A binder for this site must cover exposed aromatic side chains on a β-sheet and its adjoining loops while accommodating the polar and charged groups among them. The target is a DUF6193 family natural product biosynthesis protein from Streptomyces goshikiensis, and the design is an 82-residue helical minibinder. All structures and changes in binding described here are computed, not measured.

Target sequence: MTHSREFPEMERSAGASAGGLAAVAEKWGVVRSLSSDLVDKDLVEAAYADPVLRTLFPIVSHGSLKFSRCTEFPFSDDVPVIFPDLTGFRVVRLERSGNYSGEIASSPRDAVRLVRAGMPVDCPPAISGSSDRLRPLQR

Starting binder sequence: MNRDDIIIEVDDLLIMILVFNMTERELRRKLRRTLREFRRNFDREEMRFLARQIRRLIREAERRGVPRRLIREVRRFLRELE

Structure prediction before any mutation:
Amino acid sequence: MTHSREFPEMERSAGASAGGLAAVAEKWGVVRSLSSDLVDKDLVEAAYADPVLRTLFPIVSHGSLKFSRCTEFPFSDDVPVIFPDLTGFRVVRLERSGNYSGEIASSPRDAVRLVRAGMPVDCPPAISGSSDRLRPLQR
Amino acid sequence: MNRDDIIIEVDDLLIMILVFNMTERELRRKLRRTLREFRRNFDREEMRFLARQIRRLIREAERRGVPRRLIREVRRFLRELE
């Protein structure tokens, strides 16, 4: 898995989404091209088809699919993560308590639905930069 | 450089331990696979960084009440890194 890096010569304004859109589109191109050994391809396509998740920065790790509200590390942690599971998928979220909870989804579409149900209200597209630039959102 | 990837992978390992009710054998198998992949791809500095991240994982797992049997497996894995 390779990182994305913007050229430093491009001018960026604080909070501007233009640089974020390019990085997101590029990262989806990478993730959608990964072999099936690294991530479930039907899951990736289901997530990409969702108009909200498509605007977030996808990250693959341990076969999981994550969605960050920013394009650089450290990434956000307030959008549920989809892990592979024996019976399909497990959608994991960090609760306000600080504890993790997980729900089983039997299909890619159900996994995406659970992510959408657990993500922040009115989640905007990912911004360029790290999570230090994000405002807290209502969950 | 894959240091950010190491942090992400270790954080996900903790989530799996907390949420998936992994058996000792499943955890050991996952840790062994992770070690093989990292030894193939990472230099000595990156492996030392991994060890530091595993130490952080152990402290967080202890704080969260992860069963001792699982923490023992992670400590065994850490010793193999060192």

The starting binder, which is the first baseline, lays helix 1 across the site. Its D4, I7 and I8 meet target F73, its E9 and D12 lie against target H62, and residues from I15 to F20 cover target F83, V92 and Y100.

Round 1 makes I15→A, and the modelled complex appears far less stable than the baseline. Binder I15 rests against target F83, V92 and Y100, whereas alanine reaches only Y100. The short side chain probably leaves this hydrophobic patch underfilled.

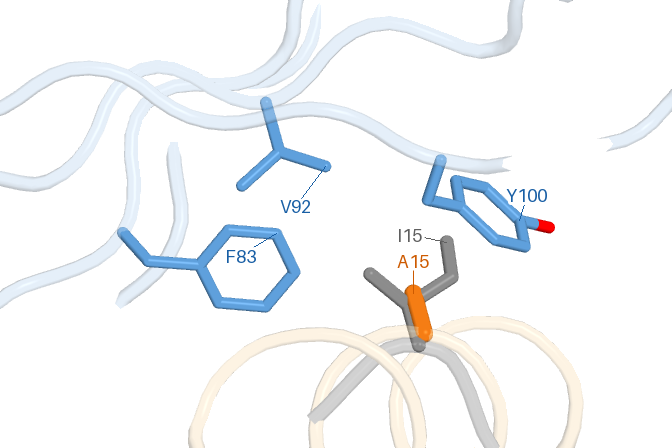
I15→A is shown with target F83, V92 and Y100, with the old side chain gray, the new one orange and target residues blue. Only one of the repeated predictions is pictured each time, with dashes for its possible hydrogen bonds; some don't hold up in repeat predictions, and the text doesn't count them.

Round 2 introduces I8→A and R64→T, and the binder is predicted to bind far less readily. Binder I8 had touched target F73 and F75, while R64, on binder helix 3, hydrogen-bonded to the backbone of target G98. No reliable placement emerges for the variant, and either shortened side chain could be responsible.

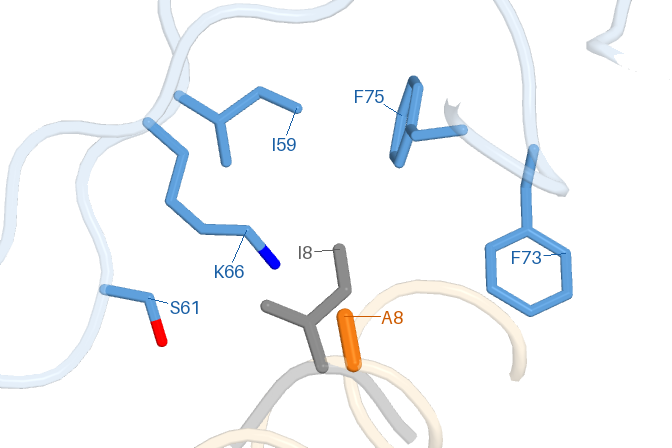
I8→A is shown with target K66, F73 and F75.

In round 3, the outcome of D4→H with T34→F is a predicted gain in binding. Histidine keeps the contact with target F73, and F34 on binder helix 2 settles against target H62, which threonine only grazed. Binder D12 gains a hydrogen bond to target S64, while binder D12 and K30 let go of target H62. Packing between rings may help at either mutated position, and the pair enters the baseline.

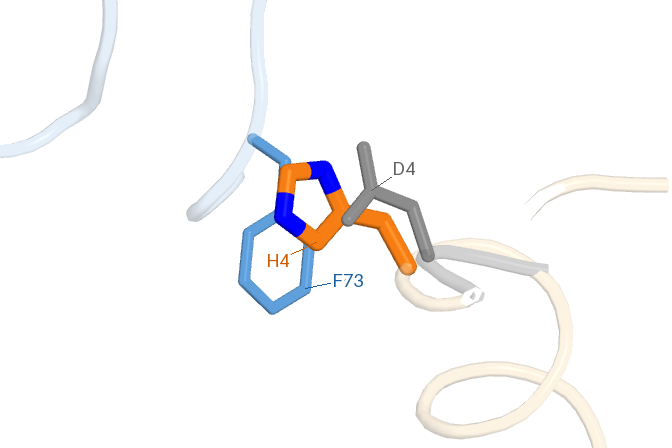
D4→H is shown beside target F73.

Carrying D12→N and F20→Q in round 4, the computed complex appears much less stable. Binder D12 had formed a salt bridge with target K66 and hydrogen bonds to S61 and S64, and binder F20 lay against target F83 and R90. The variant, which cannot be placed with confidence, gives up a charge and an aromatic ring at once.

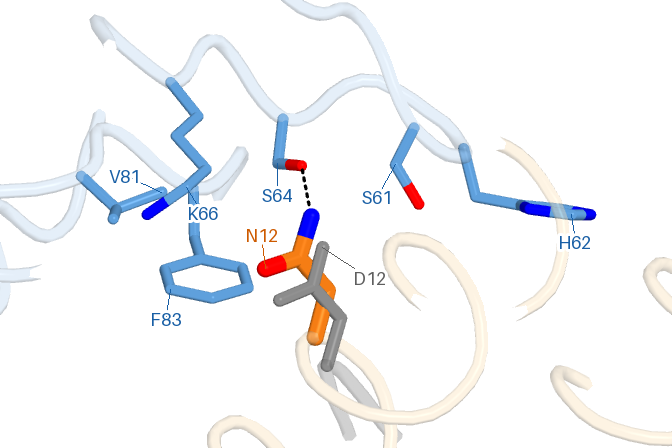
D12→N is shown among target S61, S64, K66 and F83.

With L13→H and L18→R in round 5, the binder is expected to bind much less readily. Binder L13 had no persistent target contact, and L18 leaned on target Y100. The new arrangement is uncertain, but polar replacements could disturb that contact or the binder's own fold.

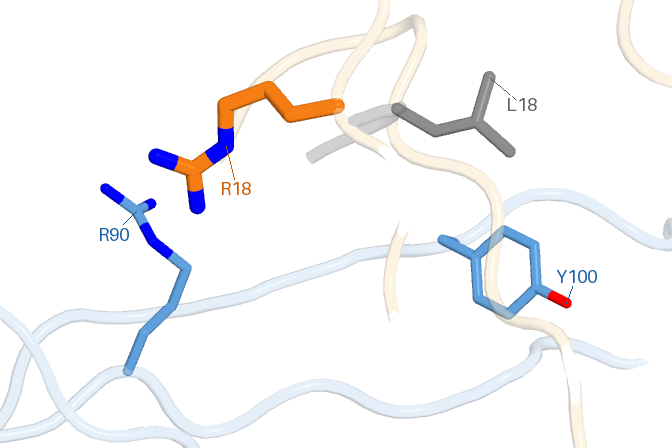
L18→R is shown near target R90 and Y100.

The outcome of E9→K with F20→L in round 6 is a large predicted loss of binding. Lysine reverses the charge of a residue that hydrogen-bonded to target S61 and H62, and leucine removes the ring that met target F83 and R90. No dependable pose results, and the two effects cannot be separated.

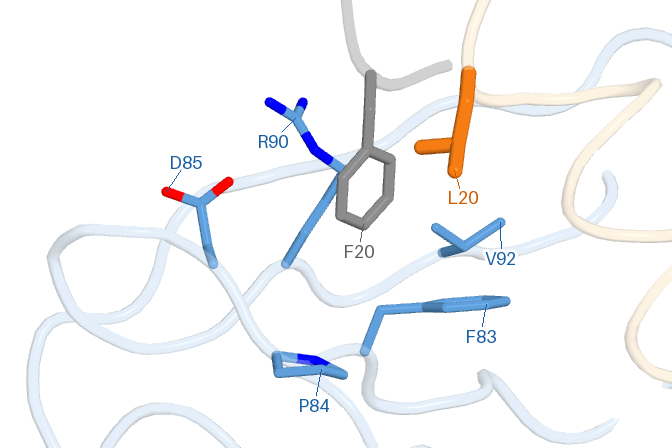
F20→L is shown with target F83, P84, D85, R90 and V92.

Round 7 combines I8→M and E9→H, and the modelled complex appears far less stable. Methionine still touches target F73 and F75, and histidine holds target H62 through packing and a backbone hydrogen bond. However, binder position 9 loses target S61, and binder D12 loses its hydrogen bond to target S64. Both this polar rearrangement and methionine's flexibility might contribute.

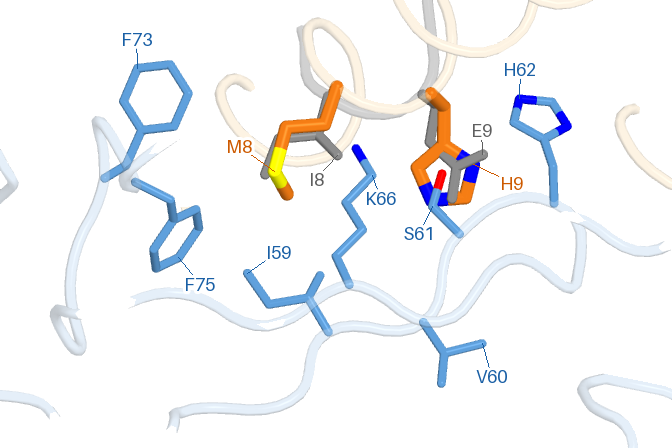
I8→M and E9→H are shown with target S61, H62, F73 and F75.

Given E9→M alone in round 8, the binder is predicted to bind far less readily. Methionine cannot reproduce glutamate's side-chain hydrogen bonding near target S61 and H62, but the variant's position is too uncertain to establish that as the cause.

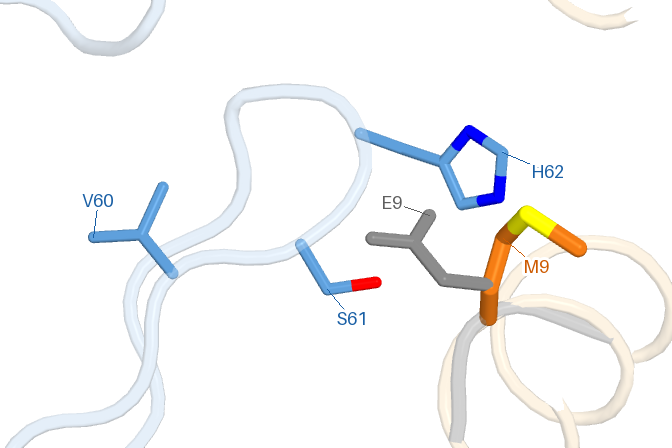
E9→M, laid onto the earlier design's pose, is shown with target V60, S61 and H62.

In round 9, L13→Q with F34→W brings a large computed loss of binding. Tryptophan lies against target H62 as phenylalanine did, and glutamine only brushes it. These contacts do not explain the loss.

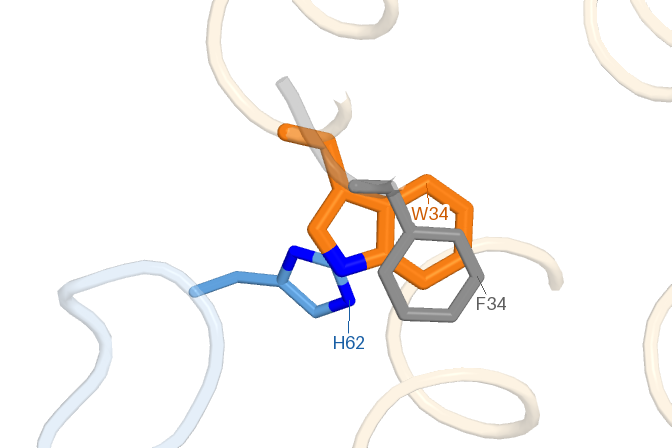
F34→W is shown beside target H62.

Carrying V19→I and F20→L in round 10, the complex is predicted to be much less stable. Binder V19 had fitted against target V92 and Y100, next to binder F20 on target F83 and R90. Both replacements are hydrophobic, yet no convincing pose is found, suggesting that shape matters at one or both positions.

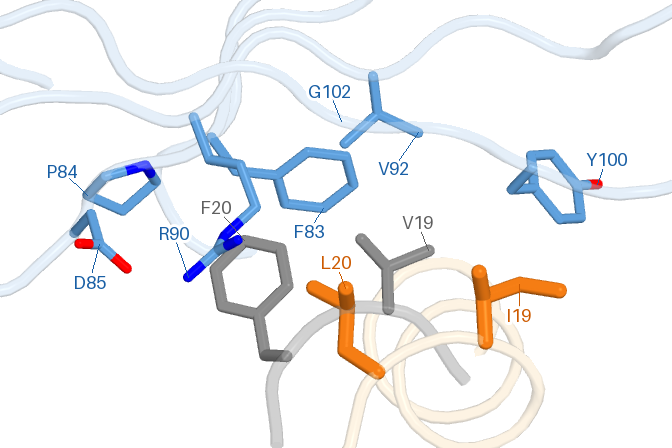
V19→I and F20→L, laid onto the earlier design's pose, are shown with target F83, R90, V92 and Y100.

Round 11 introduces H4→M and F20→K, and the binder is expected to engage the target far less readily. The rings that met target F73 and F83 are gone, and the placement is unresolved. Lysine might also be repelled by target R90.

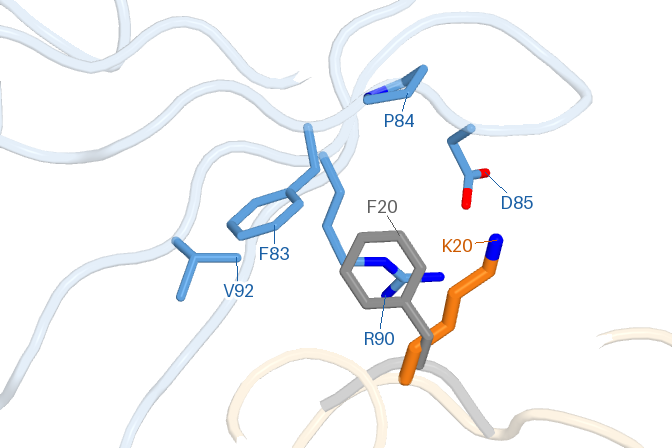
F20→K, laid onto the earlier design's pose, is shown with target F83, D85 and R90.

The outcome of E9→M with E46→Q in round 12 is a predicted gain in binding. Methionine rests on target H62 without glutamate's hydrogen bonds, and position 46, on binder helix 3, has no lasting target contact before or after. Since E9→M alone fared badly, E46→Q makes the difference in this context, although the contacts do not reveal how. Both mutations join the baseline.

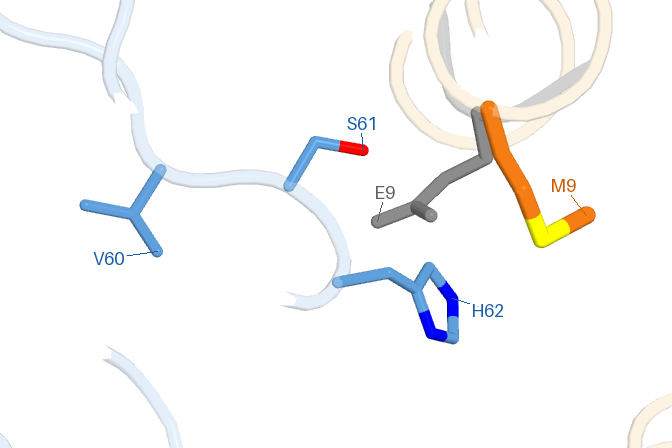
E9→M is shown with target V60, S61 and H62.

With H4→E and I15→M in round 13, the modelled complex appears far less stable than this new baseline. The binder sits differently, with E4 forming a salt bridge to target K27 in place of histidine's contact with target F73. Binder M15 merely skims target K66 and F83, where isoleucine had covered target F83, V92 and Y100.

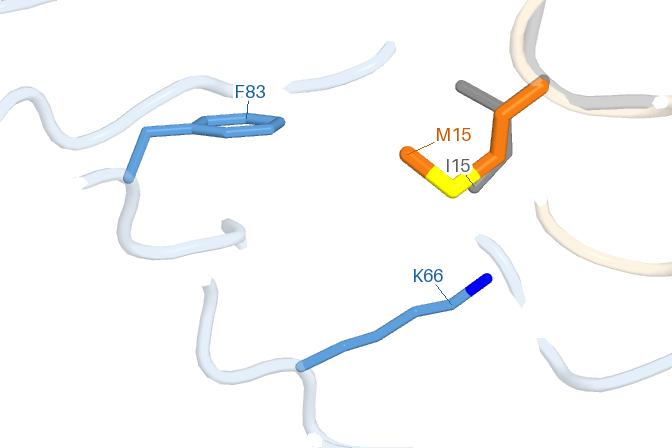
I15→M is shown with target K66 and F83, with the old binder laid onto the new pose.

Round 14 makes H4→E alone, and the binder is predicted to bind much less readily. Position 4 again trades target F73 for a salt bridge to target K27 in a different pose. This mutation therefore suffices for a large loss, leaving the effect of I15→M unknown. The starting aspartate did touch target F73, so negative charge is unlikely to be the whole explanation.

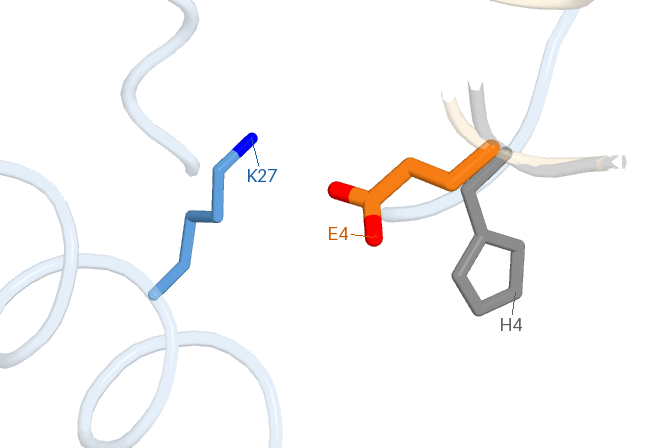
H4→E is shown with target K27, with the old binder laid onto the new pose.

In round 15, I8→R with I15→Y gives a large predicted loss of binding. Binder I8 had nestled against target K66, F73 and F75, and binder I15 against target F83, V92 and Y100. Arginine may repel the lysine and tyrosine may crowd the sheet, but there is no trustworthy pose to confirm either.

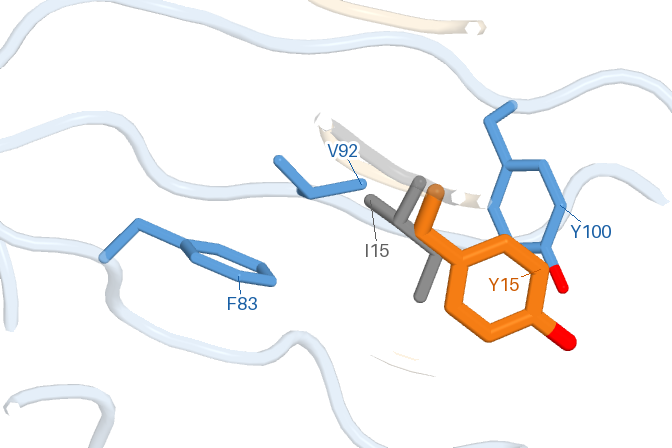
I15→Y, laid onto the earlier design's pose, is shown with target F83, V92 and Y100.

Carrying M1→S in round 16, the computed complex appears more stable. The binder's N-terminal methionine only grazed target H62, serine makes no sustained contact, and binder D12 loses its hydrogen bond to target S61. These changes do not account for the gain. The mutation is kept in the baseline.

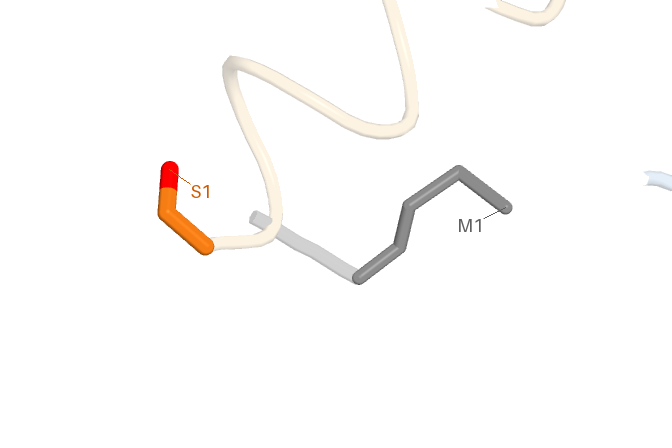
M1→S is shown with the old binder laid onto the new pose and no target residue near enough to draw.

With H4→T and F20→G in round 17, the binder is expected to bind far less readily. Threonine still touches target F73, but glycine gives up target F83 and R90, and the pose shifts. Lost packing and a more flexible helix are plausible causes, although threonine may also contribute.

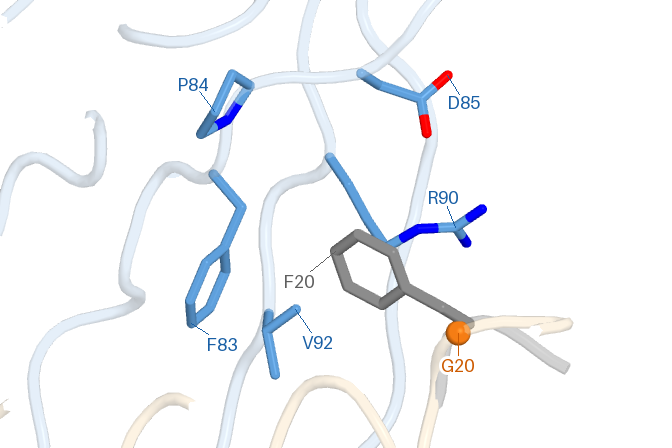
F20→G is shown with target F83, P84, D85, R90 and V92.

The best design overall is that of round 16, which carries M1→S, D4→H, E9→M, T34→F and E46→Q. It is predicted to bind far better than the starting binder, with a confidently modelled interface.

Final binder sequence: SNRHDIIIMVDDLLIMILVFNMTERELRRKLRRFLREFRRNFDREQMRFLARQIRRLIREAERRGVPRRLIREVRRFLRELE

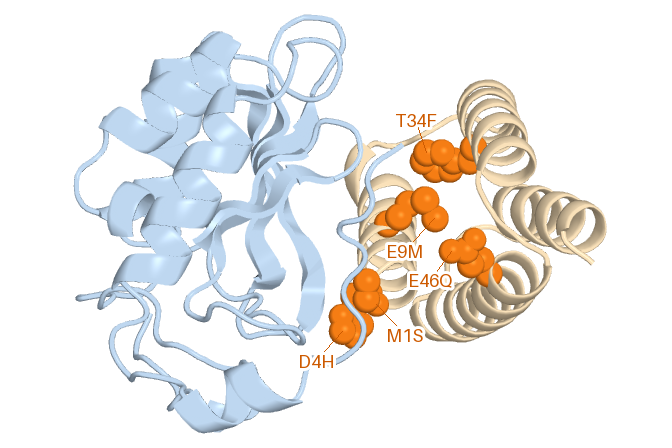
The final complex is shown with the target pale blue, the binder pale orange and side chains that differ from the start as orange spheres.

The predictions favor a helix with closely fitted hydrophobic side chains on either side of a charged anchor. At one end, binder H4, I7 and I8 cover target F73. At the other, binder I15, M16, L18, V19 and F20 cover the surface formed by target F83, V92 and Y100. Between them, binder D12 pairs with target K66 and hydrogen-bonds to target S64. Binder M9, F34 and hydrogen-bonding E37 surround target H62, and binder R64 reaches the backbone of target G98.

The clearest things to avoid in the binder are alanine at position 15, glutamate at position 4, and methionine at position 9 without Q46. The predictions also favor keeping branched I8, acidic D12 and aromatic F20, although these were altered only alongside other residues. Small polar S1 and neutral Q46 are favored in this design despite making no steady contact with the target.